# Side-chain replacements in a nanobody against GUN4-like protein

Target, GUN4-like protein: MESDRDLNTMPQEPESSLAEKVARLEKRLDDVLLLLTDTYRYGKLRELLEAGKFREADLETTRVMVEITGKPDQEAITPEDMKRFPCNALMVIDQLWQKYSNDRFGFSVQLSIYQDLGGTMDTIRSQDNKYLRSTSEKVGWRVDNKLIEYDDFDFSLNAAVGAFPGNWWNSPYGAKMANFFLARLIACEI

Starting nanobody, numbered sequentially along the chain: EVQLVESGGGLVQTGGSLRLSCTASGSDSNFRFMGWYRQVPGTQYELVAGITSKGYAYYEDSVKGRFTISRDNAKNTLYLQMNSLKPEDTGMYYCAGHKGRFEPNSWGQGTQVTVSS

The predicted pose of the binder on its target:
């Protein structure tokens, strides 16, 4: 005796659509392909960060950024060179520092601190260096109104939020370079 | 302690030349960067020309081709050759050096450059 009016025993929960699953997989594949393409340039930085070797990672960050400019060393880079620094490179470096520091380090973290302290595009354009000074104090580069020697930095996760990358900011152009680089970070939406 | 001593300023006519010199002395006079700054009235000092210890030179656009900066690391002396001077180049010129990372500049006393019509 058959009852053809039985209700379904259980409604199926909706699965993510096949299209949504394919989109997620395509994005993950694109991310993997991008990483493989950039492994030569950023691979050493990633390895140093993953190992917690933040002093070495900080120096490698400078080396990579110098390489990207095509200049022979950091001292050859001018403030004008910052206007053309590739945004995707800044994003990758920032994401690596954030990933391996529990979001404590990176250019985006440093920019956020500058802005939280009152820095704006207007203070950058006018080269009002009060906010650079306040930022350097907040990120642990300045204690008792004096810059700390690089070898005296805390190179651990216990360092102040935003302490790294630190060496990159050490330019012979001083605050002028810092203001141009902040402007580039804003323009790149870092 | 480091002292910076400027010399070479003076009064010249338009089209003339001056050579500024700045000698660093003291126990810690190894600067990564040395430069000549001019004070803009009512504002901060502006870098006119500078040079790193490796010899990379920077010039403000208004002086390119007219000014030449050089540095003798053995003598700890910075030079600015100023050619084709214009009245707009008139001002107090300060030598400064620093070791990086937003360190305050070590400043000289300044030397006056006056360019007459």
């Amino acid at each position: 005796m058959e009852s053809d009016r039985d209700l379904n025993t259980m409604p199926q929960e909706p699965e993510s659509s096949l299209a949504e699953k394919v989109a997620r997989l395509e994005k993950r594949l694109d991310d993997v392909l991008l990483l493989l393409t950039d492994t030569y340039r950023y691979g050493k930085l990633r390895e140093l960060l993953e190992a917690g070797k933040f002093r070495e990672a900080d120096l490698e960050t400078t080396r990579v950024m110098v390489e990207i400019t095509g200049k022979p060393d950091q001292e050859a880079i001018t403030p004008e060179d910052m206007k053309r620094f590739p945004c995707n490179a800044l994003m990758v470096i920032d994401q690596l520092w954030q990933k391996y520091s529990n979001d404590r380090f990176g250019f985006s973290v440093q920019l956020s601190i500058y802005q939280d302290l009152g820095g704006t595009m207007d203070t950058i354009r006018s080269q009002d260096n009060k906010y650079l000074r306040s930022t350097s104090e907040k990120v642990g580069w300045r204690v008792d109104n004096k810059l700390i020697e690089y070898d005296d930095f805390d190179f651990s996760l216990n360092a102040a939020v935003g302490a790294f990358p630190g060496n990159w900011w050490n330019s012979p152009y001083g605050a002028k370079m810092a203001n141009f680089f902040l402007a580039r970070l804003i323009a790149c939406e870092i | 302690e480091v002292q910076l001593v400027e010399s070479g300023g003076g009064l010249v006519q338009t089209g003339g030349s001056l050579r500024l010199s700045c000698t660093a002395s003291g126990s810690d006079s190894n600067f990564r960067f040395m430069g000549w700054y001019r004070q803009v009235p009512g504002t901060q000092y502006e870098l006119v020309a500078g040079i790193t210890s490796k010899g990379y030179a920077y010039y403000e656009d208004s002086v390119k081709g007219r000014f030449t900066i050089s540095r003798d690391n053995a003598k700890n002396t910075l030079y600015l050759q100023m050619n084709s001077l214009k009245p707009e180049d008139t001002g107090m010129y300060y030598c400064a050096g620093h070791k990086g990372r937003f360190e305050p500049n070590s400043w000289g006393q300044g030397t006056q450059v006056t360019v007459s019509s």

All structures and binding effects were computed, not measured.

## 1. Tyr56Phe

With Tyr56Phe in the binder's CDR2, the complex was predicted to form about as readily as before. Tyrosine had rested against target Pro72, Asp73, Glu75 and Ala76, whereas phenylalanine kept only Ala76. Gains elsewhere may have compensated, including salt bridges from binder Glu60 and Glu103 to target Lys176 and Arg133, respectively. The starting design remained the parent, the best design so far.

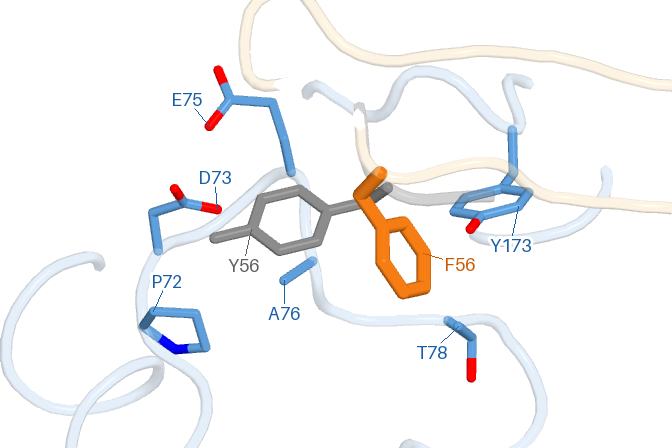
Tyr56Phe, with the old side chain in gray, the new one in orange and target residues, including Pro72, Asp73, Glu75 and Ala76, in blue. Only one of the repeated predictions is pictured each time, with dashes for its possible hydrogen bonds; only those that persist from model to model count as bonds in the text.

## 2. Phe33Ile

Checked in silico, Phe33Ile in CDR1 looked neutral and was not kept. Phenylalanine had lain against target Pro172 and Tyr173. The variant could not be placed reliably, so whether isoleucine filled the same role was unclear.

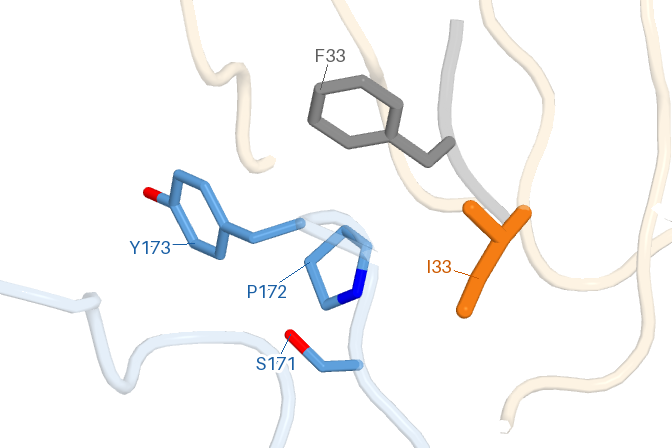
Phe33Ile beside target Ser171, Pro172 and Tyr173.

## 3. Ser29Thr + Ser53Arg + Lys99Asn + Arg101Gly

Ser29Thr + Ser53Arg + Lys99Asn + Arg101Gly made the nanobody bind far better in the prediction, and this variant became the parent. Positions 29 in CDR1 and 99 in CDR3 had no persistent target contact before or after, while position 53 in CDR2 still only grazed target Glu75. In CDR3, Gly101 gave up arginine's packing against target Phe153 and Asn170 but kept its backbone hydrogen bond to Asn170.

The binder also shifted, bringing its Leu47 and Tyr58 against target Lys176. Binder Arg32 gained a hydrogen bond to the target's Asn170 backbone and lost its salt bridge with Glu75, and binder Tyr56 left target Pro72 and Asp73. Removing the bulky arginine may have let CDR3 settle better, but no replacement was tested alone.

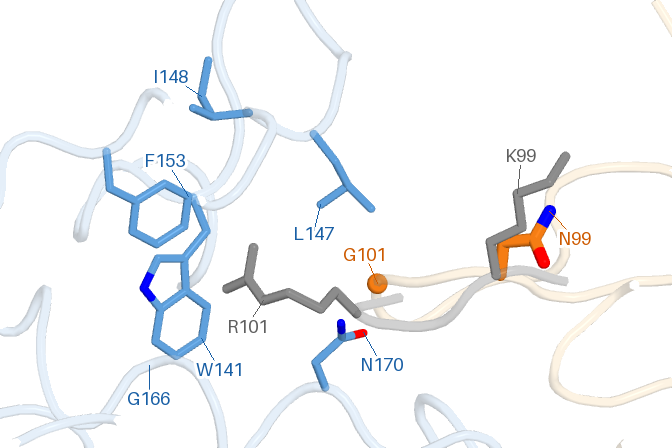
Arg101Gly and Lys99Asn, with target Trp141, Leu147, Phe153 and Asn170.

## 4. Gly100Lys

With Gly100Lys in CDR3, the binder was expected to bind more tightly. Glycine had only brushed target Leu147 and Asn170, whereas the long, positively charged lysine reached target Glu149. The resulting salt bridge probably explained the gain, and the replacement was carried forward.

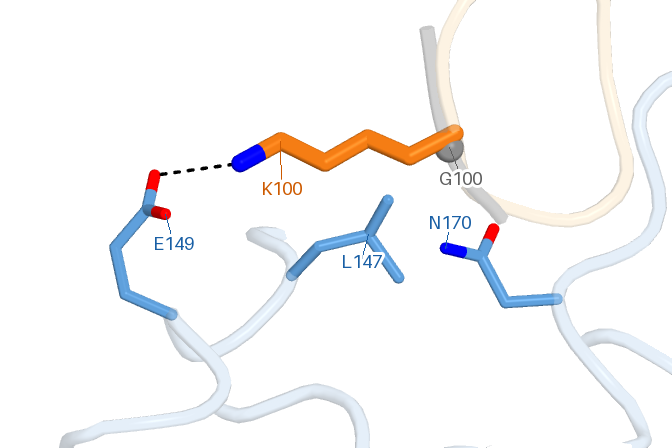
Gly100Lys near target Leu147, Glu149 and Asn170.

## 5. Glu103Ser

After Glu103Ser in CDR3, the modelled complex formed about as readily as the parent's. Glutamate's salt bridge with target Arg133 disappeared, and serine made no lasting contact, suggesting that this charge pair contributed little overall. The parent was retained.

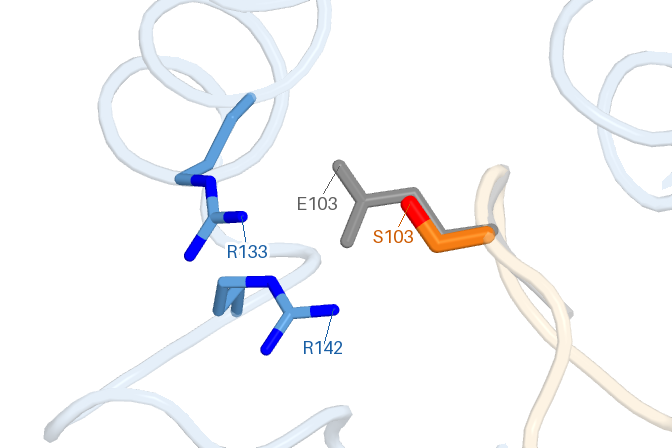
Glu103Ser with target Arg133 and Arg142.

## 6. Gly101Gln

In silico, Gly101Gln looked like a large downgrade and was discarded. In place of glycine's backbone hydrogen bond to target Asn170, glutamine bonded to the backbone of target Trp169 and leaned on both residues. Losses nearby included binder His98's packing on target Pro172 and binder Phe102's backbone bond to target Ala175. A side chain here probably displaced the surrounding loop.

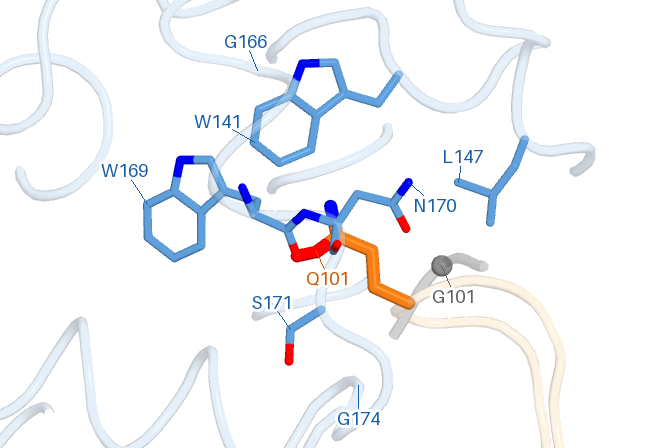
Gly101Gln among target Trp141, Leu147, Trp169 and Asn170.

## 7. Phe102Met

Phe102Met in CDR3 made predicted binding far worse, leaving the parent unchanged. Phenylalanine had nestled among target Leu132, Trp141, Trp169, Ala175 and Ala178. Methionine kept the backbone-to-backbone hydrogen bond with target Ala175 and added contact with Gly174, but lost Leu132 and Trp169. A flexible chain apparently filled this hydrophobic pocket less well than a flat ring.

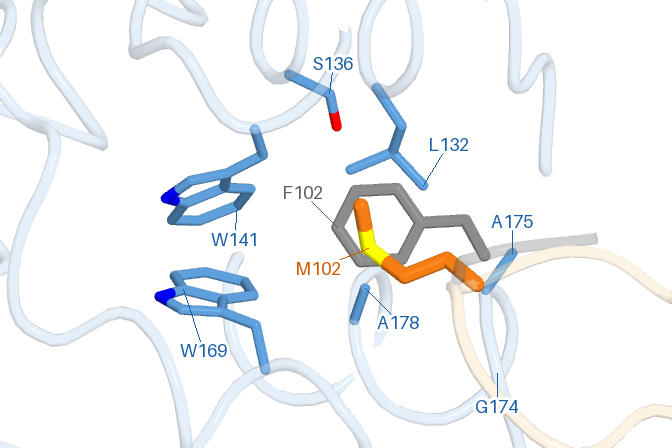
Phe102Met among target Leu132, Trp141, Trp169, Ala175 and Ala178.

## 8. Thr52Leu

With Thr52Leu in CDR2, the binder was expected to bind less tightly. Both side chains touched target Glu75 and Pro172, but leucine lacked the hydroxyl that had hydrogen-bonded to Glu75, a likely cause of the decline. Binder Lys54 also stopped packing against that glutamate, although binder Arg32 regained a salt bridge to it. Threonine was retained.

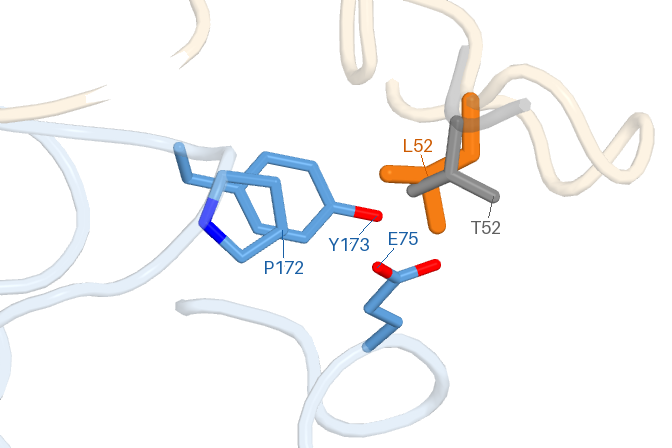
Thr52Leu beside target Glu75, Pro172 and Tyr173.

## 9. Tyr56Phe

When the current parent underwent Tyr56Phe, its complex was predicted to form about as readily. Phenylalanine preserved tyrosine's contacts with target Glu75 and Ala76, and its backbone gained a hydrogen bond to target Tyr173. As in step 1, the hydroxyl seemed dispensable, and the replacement was not adopted.

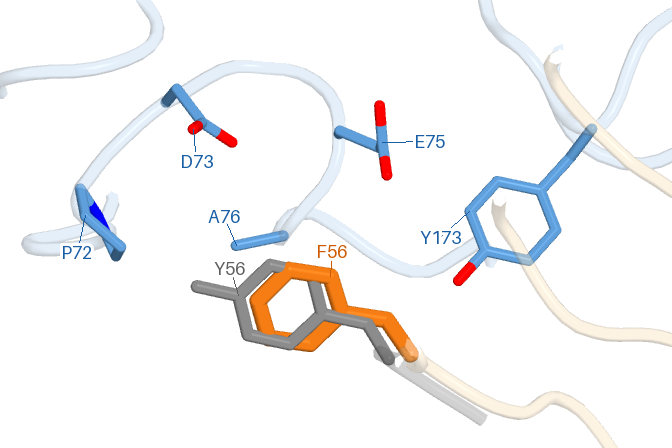
Tyr56Phe with target Glu75, Ala76 and Tyr173.

## 10. Phe102Pro

Checked computationally, Phe102Pro appeared to be a large downgrade and was dropped. Of the target pocket that had held phenylalanine, proline touched only Trp141. Lacking an amide hydrogen, it also could not donate a backbone hydrogen bond, and the bond to target Ala175 vanished. Further away, binder Tyr58 lost contact with target Tyr173 and Lys176.

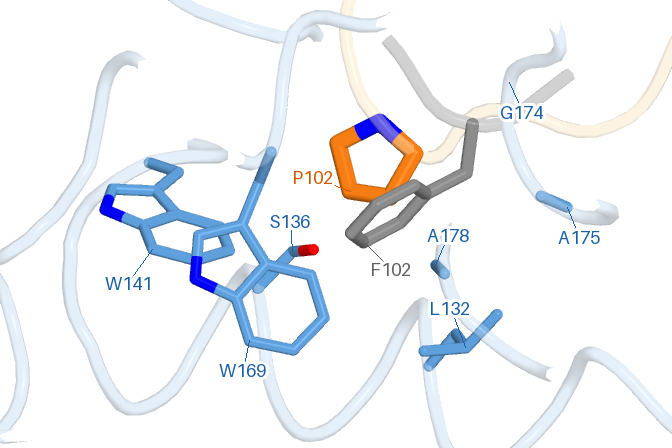
Phe102Pro with target Leu132, Trp141, Trp169 and Ala175.

## 11. Arg32Lys + Thr52His + Tyr58Phe + Gly101Asn

Arg32Lys + Thr52His + Tyr58Phe + Gly101Asn, spanning all three CDRs, made computed binding far worse, so the parent stood. Binder Arg32 and Gly101 had hydrogen-bonded to target Asn170, and Thr52 to target Glu75, while Tyr58 had lain against target Pro79, Tyr173 and Lys176. The variant had no reliable binding arrangement, and the loss could not be assigned to any one replacement.

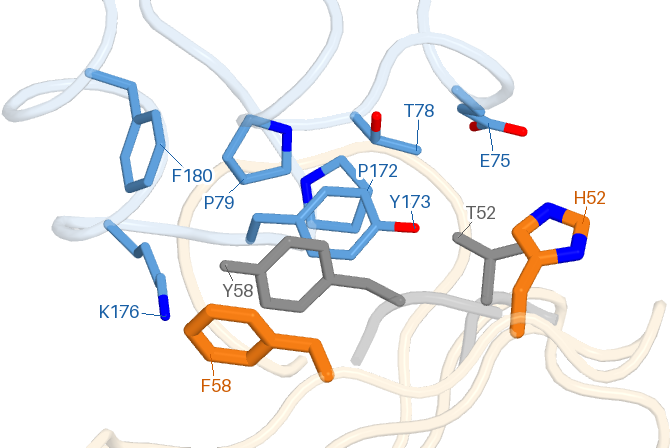
Tyr58Phe and Thr52His, with target Glu75, Pro79, Pro172, Tyr173 and Lys176.

## 12. Tyr58Arg

With Tyr58Arg in CDR2, the binder was expected to bind far less tightly. Arginine kept contact with target Tyr173 but lost Pro79 and Lys176, plausibly because the lysine's positive charge repelled it. The backbone hydrogen bonds of binder Gly101 and Phe102 to the target also disappeared. The replacement was rejected.

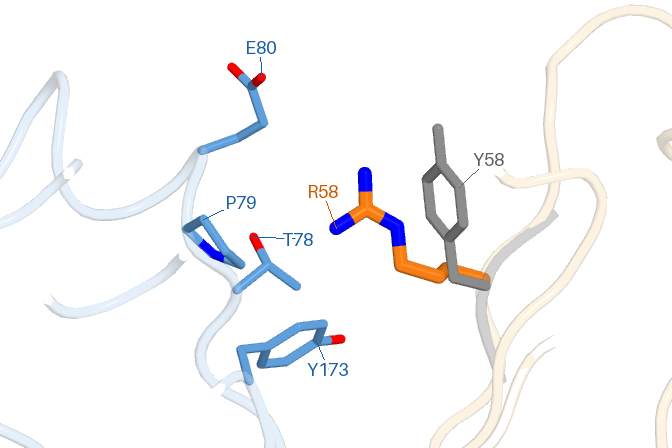
Tyr58Arg, with the old binder laid onto the new pose, near target Pro79, Glu80 and Tyr173.

## 13. Phe102Tyr

After Phe102Tyr, the complex was predicted to form far less readily, and phenylalanine was kept. Tyrosine lost the original pocket contacts and the backbone bond to target Ala175, touching target Leu147 and Gly174 instead. The pocket probably could not accommodate the extra length and polarity of a hydroxyl.

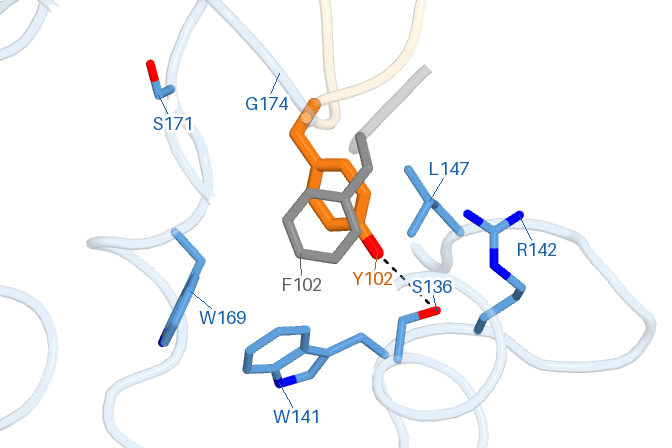
Phe102Tyr with target Trp141, Leu147, Trp169 and Gly174.

## 14. Phe33Tyr + Thr52Val + Arg53Trp + Tyr58Arg

In silico, Phe33Tyr + Thr52Val + Arg53Trp + Tyr58Arg looked like a major downgrade and was set aside. These CDR1 and CDR2 positions had contacted target Glu75, Pro79, Pro172, Tyr173 and Lys176, but their new contacts were too uncertain to describe. Tyr58Arg had been damaging alone and valine lacked threonine's hydroxyl, so both may have contributed.

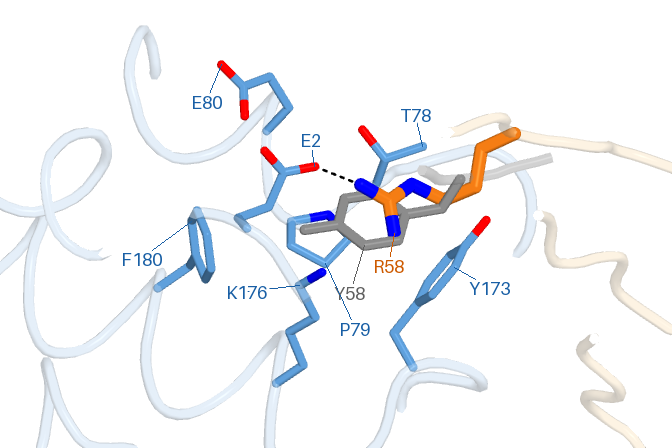
Tyr58Arg with target Pro79, Glu80, Tyr173 and Lys176.

## 15. His98Arg

His98Arg in CDR3 left predicted binding about the same. Like histidine, arginine lay against target Pro172 and hydrogen-bonded to its backbone. It added a bond to the target's Ser171 backbone and contact with Gly174, perhaps offset by the loss of binder Gly101's bond to target Asn170. The parent was unchanged.

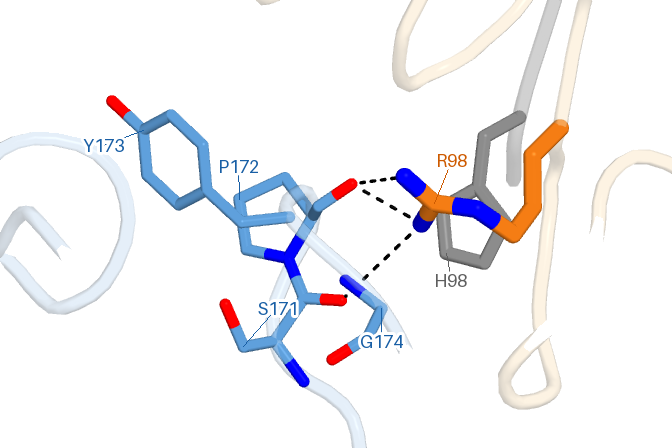
His98Arg beside target Ser171, Pro172, Tyr173 and Gly174.

## 16. Phe33Leu + Thr52Val + Tyr58Arg + Phe102Arg

With Phe33Leu + Thr52Val + Tyr58Arg + Phe102Arg, the binder was expected to bind far less tightly, and the set was discarded. No dependable structure of the complex emerged. Placing a charge where binder Phe102 had filled the target's hydrophobic pocket may have compounded the problems suspected at positions 52 and 58, but the effects were not separable.

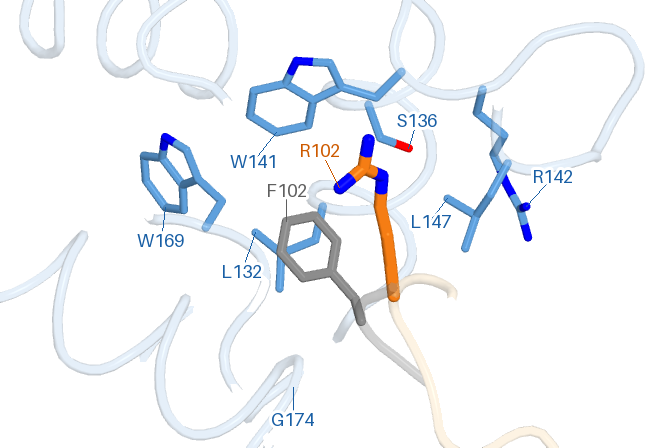
Phe102Arg, with the variant laid onto the parent's pose, among target Leu132, Trp141 and Trp169.

## 17. Tyr58Asp

When the binder underwent Tyr58Asp, its complex was predicted to form more readily, and the replacement was kept. Aspartate preserved tyrosine's contacts with target Pro79, Tyr173 and Lys176 and added a salt bridge to Lys176. The backbone of binder Arg53 also gained a hydrogen bond to target Glu75. The contrast with Tyr58Arg pointed to charge complementarity as the likely reason.

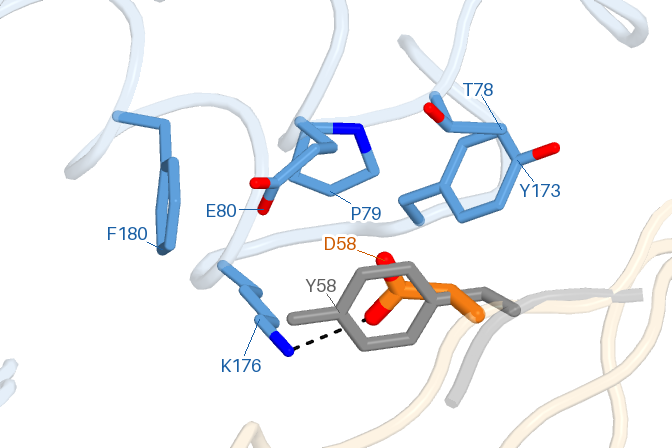
Tyr58Asp beside target Pro79, Tyr173 and Lys176.

## The final design and what the predictions favored

The best design carried Ser29Thr + Ser53Arg + Tyr58Asp + Lys99Asn + Gly100Lys + Arg101Gly. It was predicted to bind far better than the starting nanobody, with a confidently modelled interface.

Final sequence: EVQLVESGGGLVQTGGSLRLSCTASGSDTNFRFMGWYRQVPGTQYELVAGITRKGYADYEDSVKGRFTISRDNAKNTLYLQMNSLKPEDTGMYYCAGHNKGFEPNSWGQGTQVTVSS

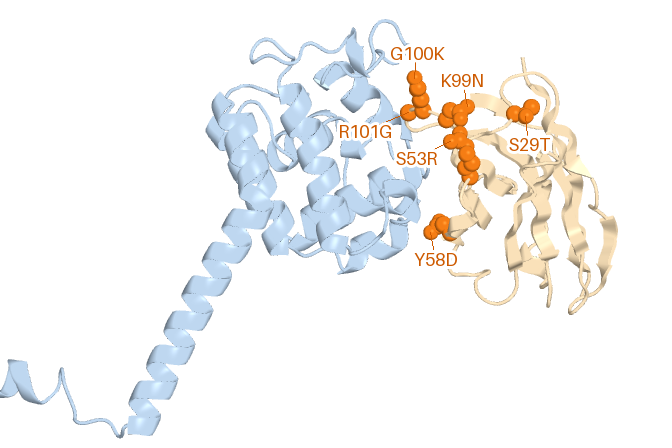
The final complex, with the target in pale blue, the binder in pale orange and side chains that differ from the start as orange spheres.

In CDR3, the predictions favored phenylalanine at position 102, seated in the target pocket around Trp141 and Trp169, next to glycine at 101 and a positive lysine at 100 facing target Glu149. In CDR2, they favored a small hydrogen-bond donor at 52 for target Glu75 and a negative side chain at 58 for target Lys176. Binder Arg32, Phe33 and His98 surrounded target Pro172, and binder Lys54 paired with target Asp73.

Positions 56, 98, 103 and, with less structural certainty, 33 tolerated the single replacements tried. The predictions argued against methionine, proline or even tyrosine at 102, a bulky side chain at 101, a larger nonpolar one at 52 and a positive charge at 58.